# Redesigning a nanobody against a STAS/SEC14 domain-containing protein from Mesonia

Target sequence: MPRTSPIIVISNEISTVEIYESYAISTITEGLALDHEHIDWFSDLFDKYYPNTKFGYIANRVNAYSINPLTYYRTAQYKNLSAFAIVCKSQRQKDMAFYEKRFYNKPFNVFMEIENAINWVEETI

Starting nanobody, numbered sequentially along the chain: EVQLVESGGGLVQPGGSLRLSCVGSGRGFGTFPVGWYRQAPGQEPEFLARIYSFGDTDYADSVKGRFTISRDLAKSTVYLQMDYLKPEDTAVYYCNARRLWTGYDAWGQGTQVTVSS

Predicted starting complex, target first:
Amino acid sequence: MPRTSPIIVISNEISTVEIYESYAISTITEGLALDHEHIDWFSDLFDKYYPNTKFGYIANRVNAYSINPLTYYRTAQYKNLSAFAIVCKSQRQKDMAFYEKRFYNKPFNVFMEIENAINWVEETI
Amino acid sequence: EVQLVESGGGLVQPGGSLRLSCVGSGRGFGTFPVGWYRQAPGQEPEFLARIYSFGDTDYADSVKGRFTISRDLAKSTVYLQMDYLKPEDTAVYYCNARRLWTGYDAWGQGTQVTVSS
């Protein structure tokens, strides 16, 4: 895999996030129910590492978790977030991701392989 | 609502050290980025340092190597350690809890630091 190493990896009770120059890869904690307060944490992270640049976000769905889909309306307002990708491991996750897509009015795509998500993000930002 | 109270200011000799404290209260204080700014008479406020809930820090070039921001979550307190103080560090120092995405912005009342012989 010719992907560069992350600049930094940040972990807490919400997620493990790998920060790259123009995109971040997040693995959400097993069993978490994402809601508005969790999105605030991500916003502080992105303000730190992508303050003046367009970037992409990749949700690597290794773990099972749920998300309040109404949070996507707020997330779409984040000016510099220009591509949102979900990497799925199963058809069930893919079906869920397509449902979530309905709530997000900016570039949003679903992939089965992380490399394809990275390529799409880099072309779209 | 987040409330912030600074303390630890005072008179110090050039070359000396001082530690400022910012005690926070209110819902969600520990989740906010917390920063220190200073303002001398007749000047615009100057950013000094910030600490994020995930532990990362930012420093203004003017204070790198001399100032250190840290926090104690158990005490709801953010500290600014200031070493090798110079007369030009004389100012009122403010702490701030802020989230850019939501526009939330809370300020303390400030603490005076005076560096003079």

Every structure and binding outcome here is a computed prediction, with no experimental measurement behind it.

## Design 1: F54I/T57I/D58H

Q: Could F54I/T57I/D58H give the starting nanobody a tighter hold on the target?

A: No, the predicted hold is far looser. In the binder's CDR2 loop, Phe54 originally packs against target Ile10, Asp44, Leu45 and Lys48. Binder Asp58 forms a salt bridge with that lysine, which Thr57 only grazes. The variant has no reliable docked position, and the substitutions cannot be judged separately. The starting nanobody remains the template, meaning the best design so far, on which the next is built.

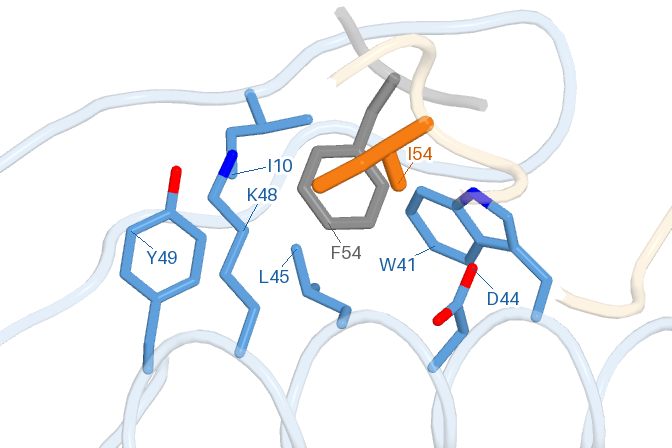
F54I near target Ile10, Leu45 and Lys48, with the old side chain in gray, the new one in orange and target residues in blue. In every panel, a dashed line is a polar contact in that particular model; a bond that most other predictions lack is treated as absent in the text.

## Design 2: D58G

Q: Up, down or flat: predicted binding after D58G?

A: Down, by a lot. Glycine removes the side chain that lies against target Lys48 and pairs with its positive charge, and the model no longer settles on a binding mode. The salt bridge probably helps anchor CDR2, though glycine may also loosen the backbone.

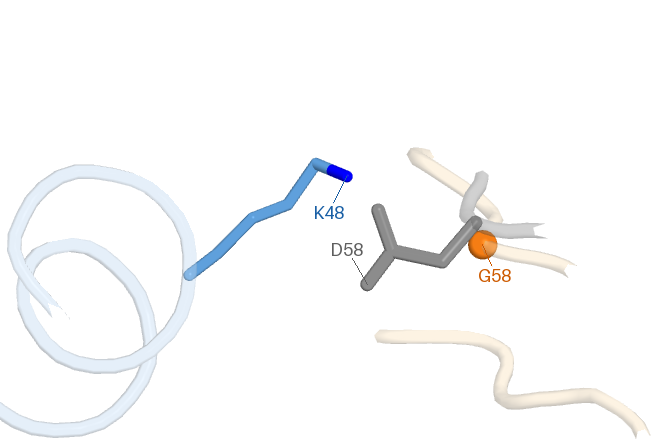
D58G beside target Lys48.

## Design 3: S53F

Q: Is the S53F version expected to bind better than the template?

A: No, it is predicted to be a much poorer binder. The small Ser53 in CDR2 only brushes target Trp41. With phenylalanine there, no convincing complex emerges, perhaps because the ring has too little room. A light contact need not mean space to fill.

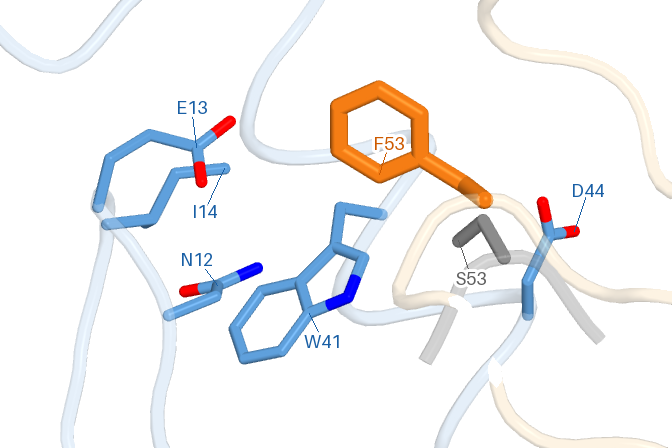
S53F with target Asn12, Glu13, Ile14, Trp41 and Asp44.

## Design 4: D56E

Q: Could D56E tighten the binder's grip?

A: Yes, the modelled grip is tighter. Binder Asp56 hydrogen bonds to target Tyr49, whereas Glu56 is modelled against Ile8 on a target strand. Glutamate keeps the negative charge and adds a methylene group, which plausibly lets it reach this hydrophobic surface. D56E is carried forward into the template.

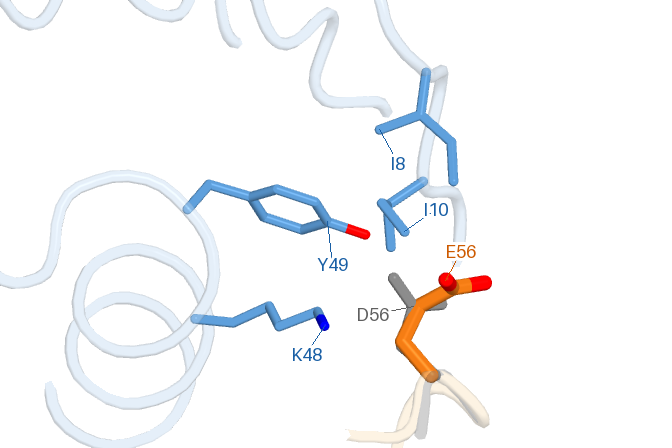
D56E among target Ile8, Ile10, Lys48 and Tyr49.

## Design 5: F54S/D58S/R99Y

Q: Which way does predicted binding move after F54S/D58S/R99Y?

A: Sharply down. The binder gives up the Phe54 ring, which in this template also touches target Trp41. It also loses the charges behind its salt bridges, from Asp58 to target Lys48 and from Arg99 in CDR3 to target Asp44. Any of these losses could explain why the variant cannot be placed reliably.

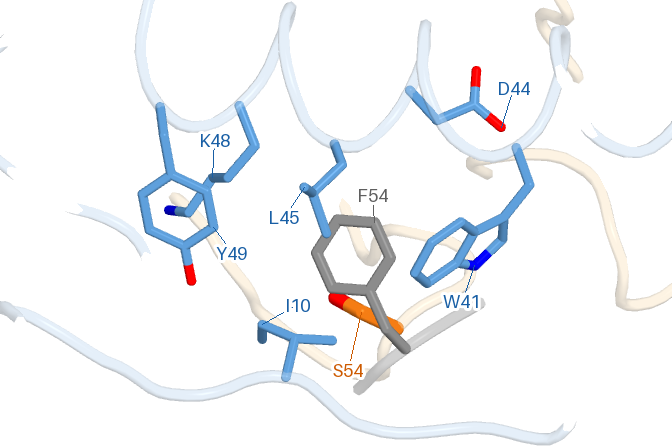
F54S overlaid on the template's pose, near target Ile10, Trp41 and Leu45.

## Design 6: F54V/R99G/L100R

Q: Does F54V/R99G/L100R make a better binder than the template?

A: No, a far poorer one is predicted. Valine has less reach than binder Phe54, and glycine strips away the side chain with which Arg99 meets target Asp40 and Asp44. Arginine replaces binder Leu100, which rests on target Asp47. That pairing looks chemically reasonable, but with no dependable complex and other changes alongside it, its own effect is unknown.

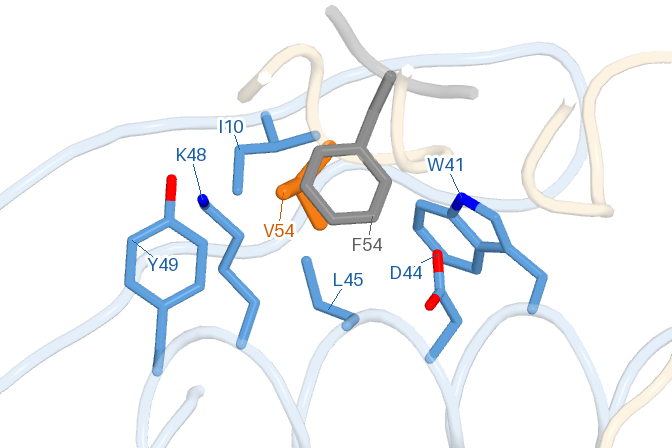
F54V near target Ile10, Trp41, Asp44 and Leu45.

## Design 7: Y52I/T57S/L100I

Q: Could Y52I/T57S/L100I strengthen the hold on the target?

A: No, the computed hold is much weaker. In the template, binder Tyr52 lies against target Lys48, the backbone of Thr57 hydrogen bonds to the same lysine, and Leu100 meets target Asp47. The variant's placement is uncertain. Serine can in principle keep a backbone bond, so the lost ring or the altered branching at position 100 may matter more, but neither is tested alone.

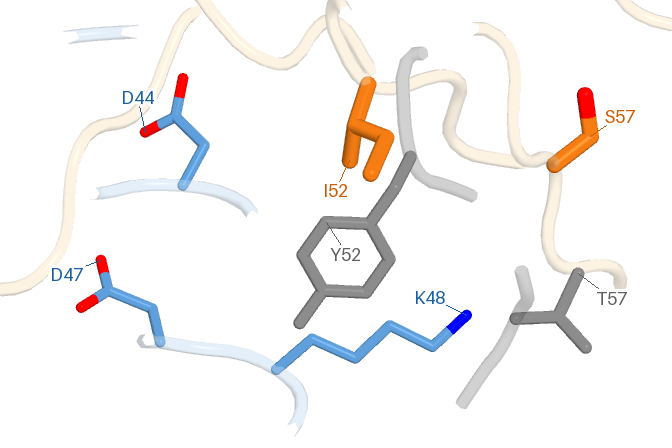
Y52I and T57S with target Asp44, Asp47 and Lys48.

## Design 8: F54Y

Q: Does predicted binding rise, fall or stay level with F54Y?

A: It falls steeply. Tyrosine adds only a hydroxyl to binder Phe54, yet the model loses confidence in the complex. The original ring nestles among target Ile10, Trp41, Asp44, Leu45 and Lys48. This largely nonpolar site may offer neither room nor a good partner for the hydroxyl.

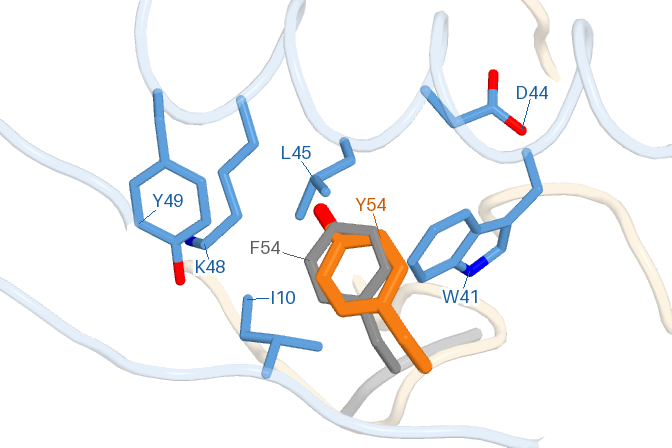
F54Y among target Ile10, Trp41, Leu45 and Tyr49.

## Design 9: R99L

Q: Is the R99L version a better binder than the template?

A: No, it is expected to be much poorer. Binder Arg99 lies against Asp40 and Asp44 on a target helix and forms a salt bridge with Asp44. Leucine is shorter and uncharged, and the variant finds no clear docking position. This acidic patch appears to need a positive partner.

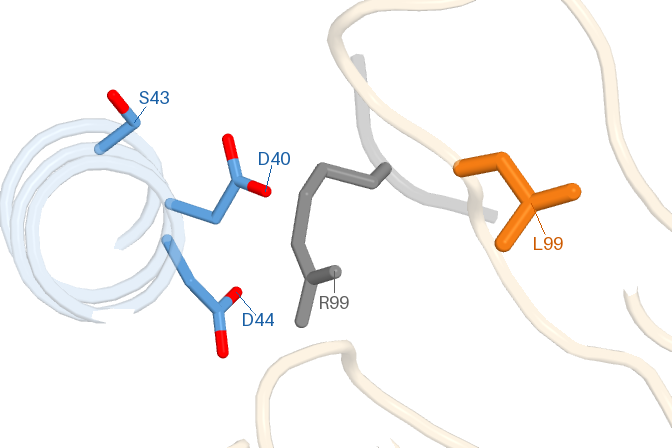
R99L facing target Asp40, Ser43 and Asp44.

## Design 10: F54R

Q: Could F54R help the binder hold on more tightly?

A: No, the predicted hold loosens greatly, and no trustworthy complex forms. Arginine might seem a match for target Asp44, but binder Phe54 also sits against target Ile10, Trp41 and Leu45. Swapping a flat ring for a flexible, charged chain in those oily surroundings is probably costly.

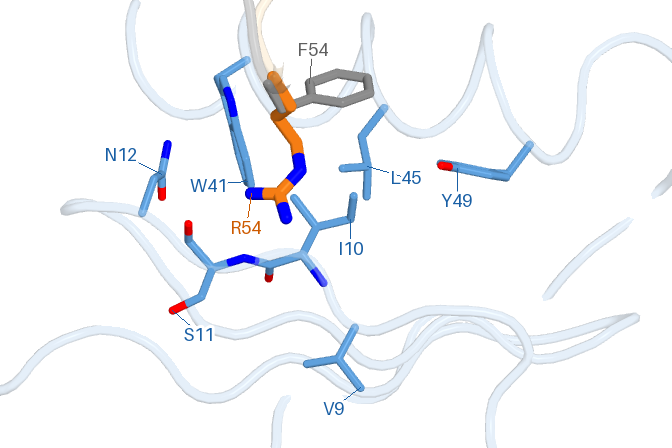
F54R overlaid on the template's pose, near target Ile10, Asn12, Trp41 and Leu45.

## Design 11: Y52W

Q: Up, down or flat: modelled binding after Y52W?

A: Down. Binder Tyr52 rests on target Lys48, and the larger tryptophan extends to Asp44 and Asp47 as well. Binder Phe54 picks up target Tyr49, but over in CDR3, Trp101 loses touch with target Asp40 and Thr75. The bulkier ring may shift how the nanobody sits, helping one loop at the other's expense.

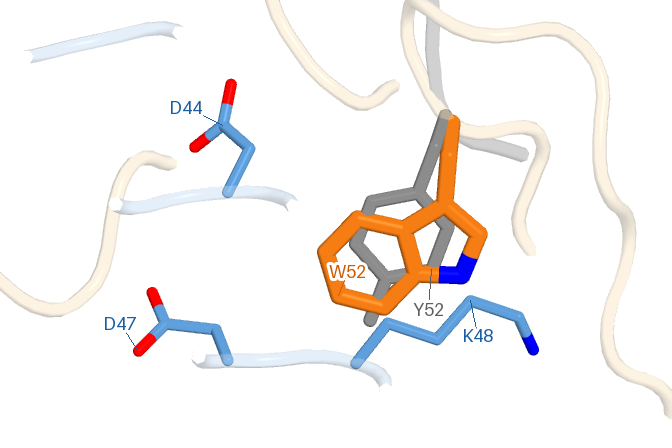
Y52W beside target Asp44, Asp47 and Lys48.

## Design 12: F32L/L100R/W101F

Q: Does the F32L/L100R/W101F version outperform the template?

A: Yes, it is predicted to be the better binder. Position 32 in CDR1 makes no lasting target contact as either residue. Binder Arg100 packs against target Asp47 as leucine did, now bringing a complementary charge, although no salt bridge is modelled.

Binder Trp101 touches target Ile39, Asp40, Ser43, Arg74, Thr75 and Tyr78. The smaller Phe101 keeps Ser43, Arg74 and Tyr78, gives up the rest and adds Gln77. Binder Arg99 also stops packing against Asp44 while keeping its salt bridge. Better charge matching or a better-fitting ring could explain the gain, but no substitution can claim it alone. All three enter the template.

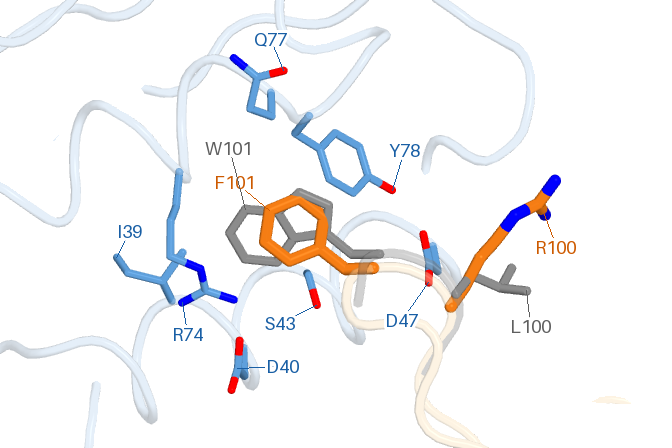
W101F and L100R with target Ser43, Asp47, Arg74, Gln77 and Tyr78.

## Design 13: P33A

Q: Could P33A give the binder a firmer hold?

A: No, a far looser hold is predicted. Pro33 in CDR1 presses on target Asp44, and with alanine the model cannot dock the binder convincingly. One modest contact hardly explains so large a drop, so proline's rigidity may also be shaping the loop.

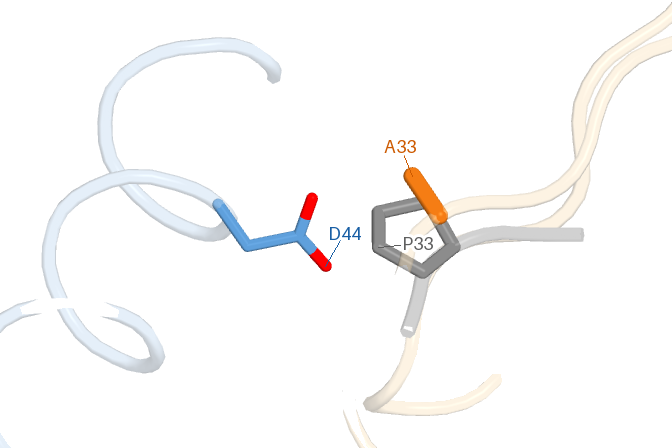
P33A beside target Asp44.

## Design 14: F54L

Q: Where does predicted binding go with F54L?

A: Far down, with no well-defined complex. Leucine keeps binder position 54 hydrophobic but lacks the broad, flat face that phenylalanine presents to target Ile10, Trp41 and Leu45. Taken with the tyrosine and arginine results, this suggests that the site selects for shape as well as nonpolar character.

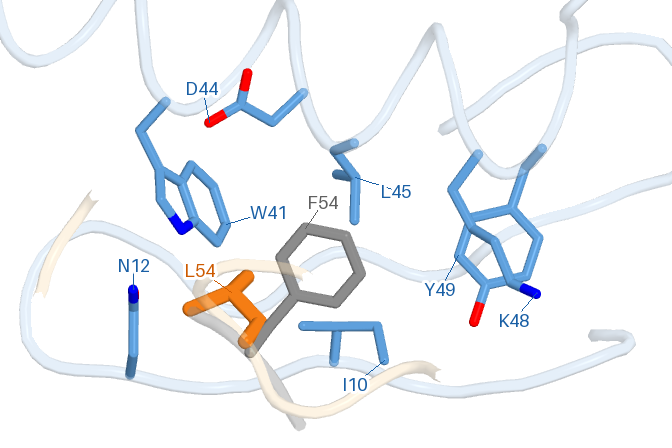
F54L overlaid on the template's pose, among target Ile10, Trp41, Leu45 and Lys48.

## Design 15: E56L

Q: Is the E56L version a stronger binder than the template?

A: No, it is computed to be much weaker. In the current template, binder Glu56 packs against target Ile8 and Ile10 and hydrogen bonds to Tyr49. Leucine touches Ile10, Lys48 and Tyr49, but misses Ile8 and cannot make that bond. Binder Phe54 also loses Ile10, while Arg99 regains its packing on target Asp44. Position 56 seems to need a polar tip as well as reach, a combination that glutamate supplies.

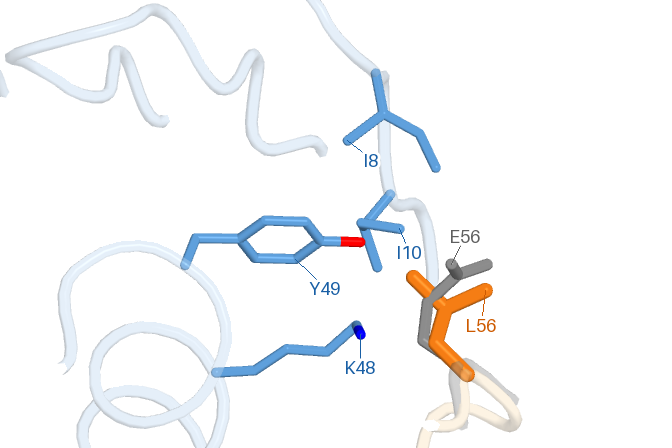
E56L among target Ile8, Ile10, Lys48 and Tyr49.

## Design 16: D58Y

Q: Could D58Y tighten the hold on the target?

A: No, the predicted hold is far looser. Binder Tyr58 only skims target Lys48, where aspartate forms a salt bridge. The hydrogen bond from binder Glu56 to target Tyr49 disappears too, and renewed packing of binder Arg99 on target Asp44 does not compensate. Since both glycine and tyrosine fare badly here, the missing negative charge is the likeliest explanation.

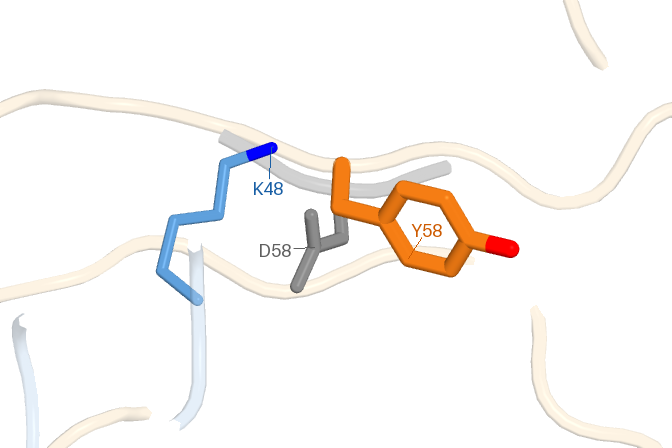
D58Y beside target Lys48.

## The final nanobody

The best design overall is Design 12, which carries F32L/D56E/L100R/W101F. It is predicted to bind far better than the starting nanobody, with a confidently modelled interface.

Final sequence: EVQLVESGGGLVQPGGSLRLSCVGSGRGFGTLPVGWYRQAPGQEPEFLARIYSFGETDYADSVKGRFTISRDLAKSTVYLQMDYLKPEDTAVYYCNARRRFTGYDAWGQGTQVTVSS

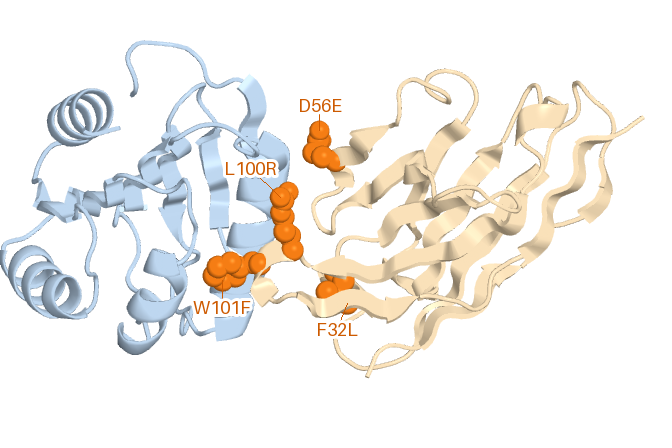
The whole final complex, with the target in pale blue, the binder in pale orange and side chains that differ from the start as orange spheres.

## What this target wants from a binder

The predictions favor phenylalanine at binder position 54, set between target Ile10 on a strand and the helical face bearing Trp41, Asp44, Leu45 and Lys48. Tyrosine, arginine and leucine each do much worse there.

Around that ring, they favor matched charges and hydrogen bonds. Binder Asp58 pairs with target Lys48, Arg99 pairs with target Asp44, and Glu56 reaches target Ile8 and Ile10 while bonding to Tyr49. In the final model, the small binder Ser53 hydrogen bonds to target Trp41, and the Thr57 backbone to target Lys48. Binder Pro33 and Tyr52 add packing along the same helix.

In CDR3, the predictions favor Arg100 against target Asp47 and Phe101 against target Ser43, Arg74, Gln77 and Tyr78, though only as a package with Leu32.

They argue against removing the charges at binder positions 56, 58 and 99, trading Pro33 for alanine, or forcing larger rings into positions 52 and 53. Here, touching more of the target does not by itself improve predicted binding.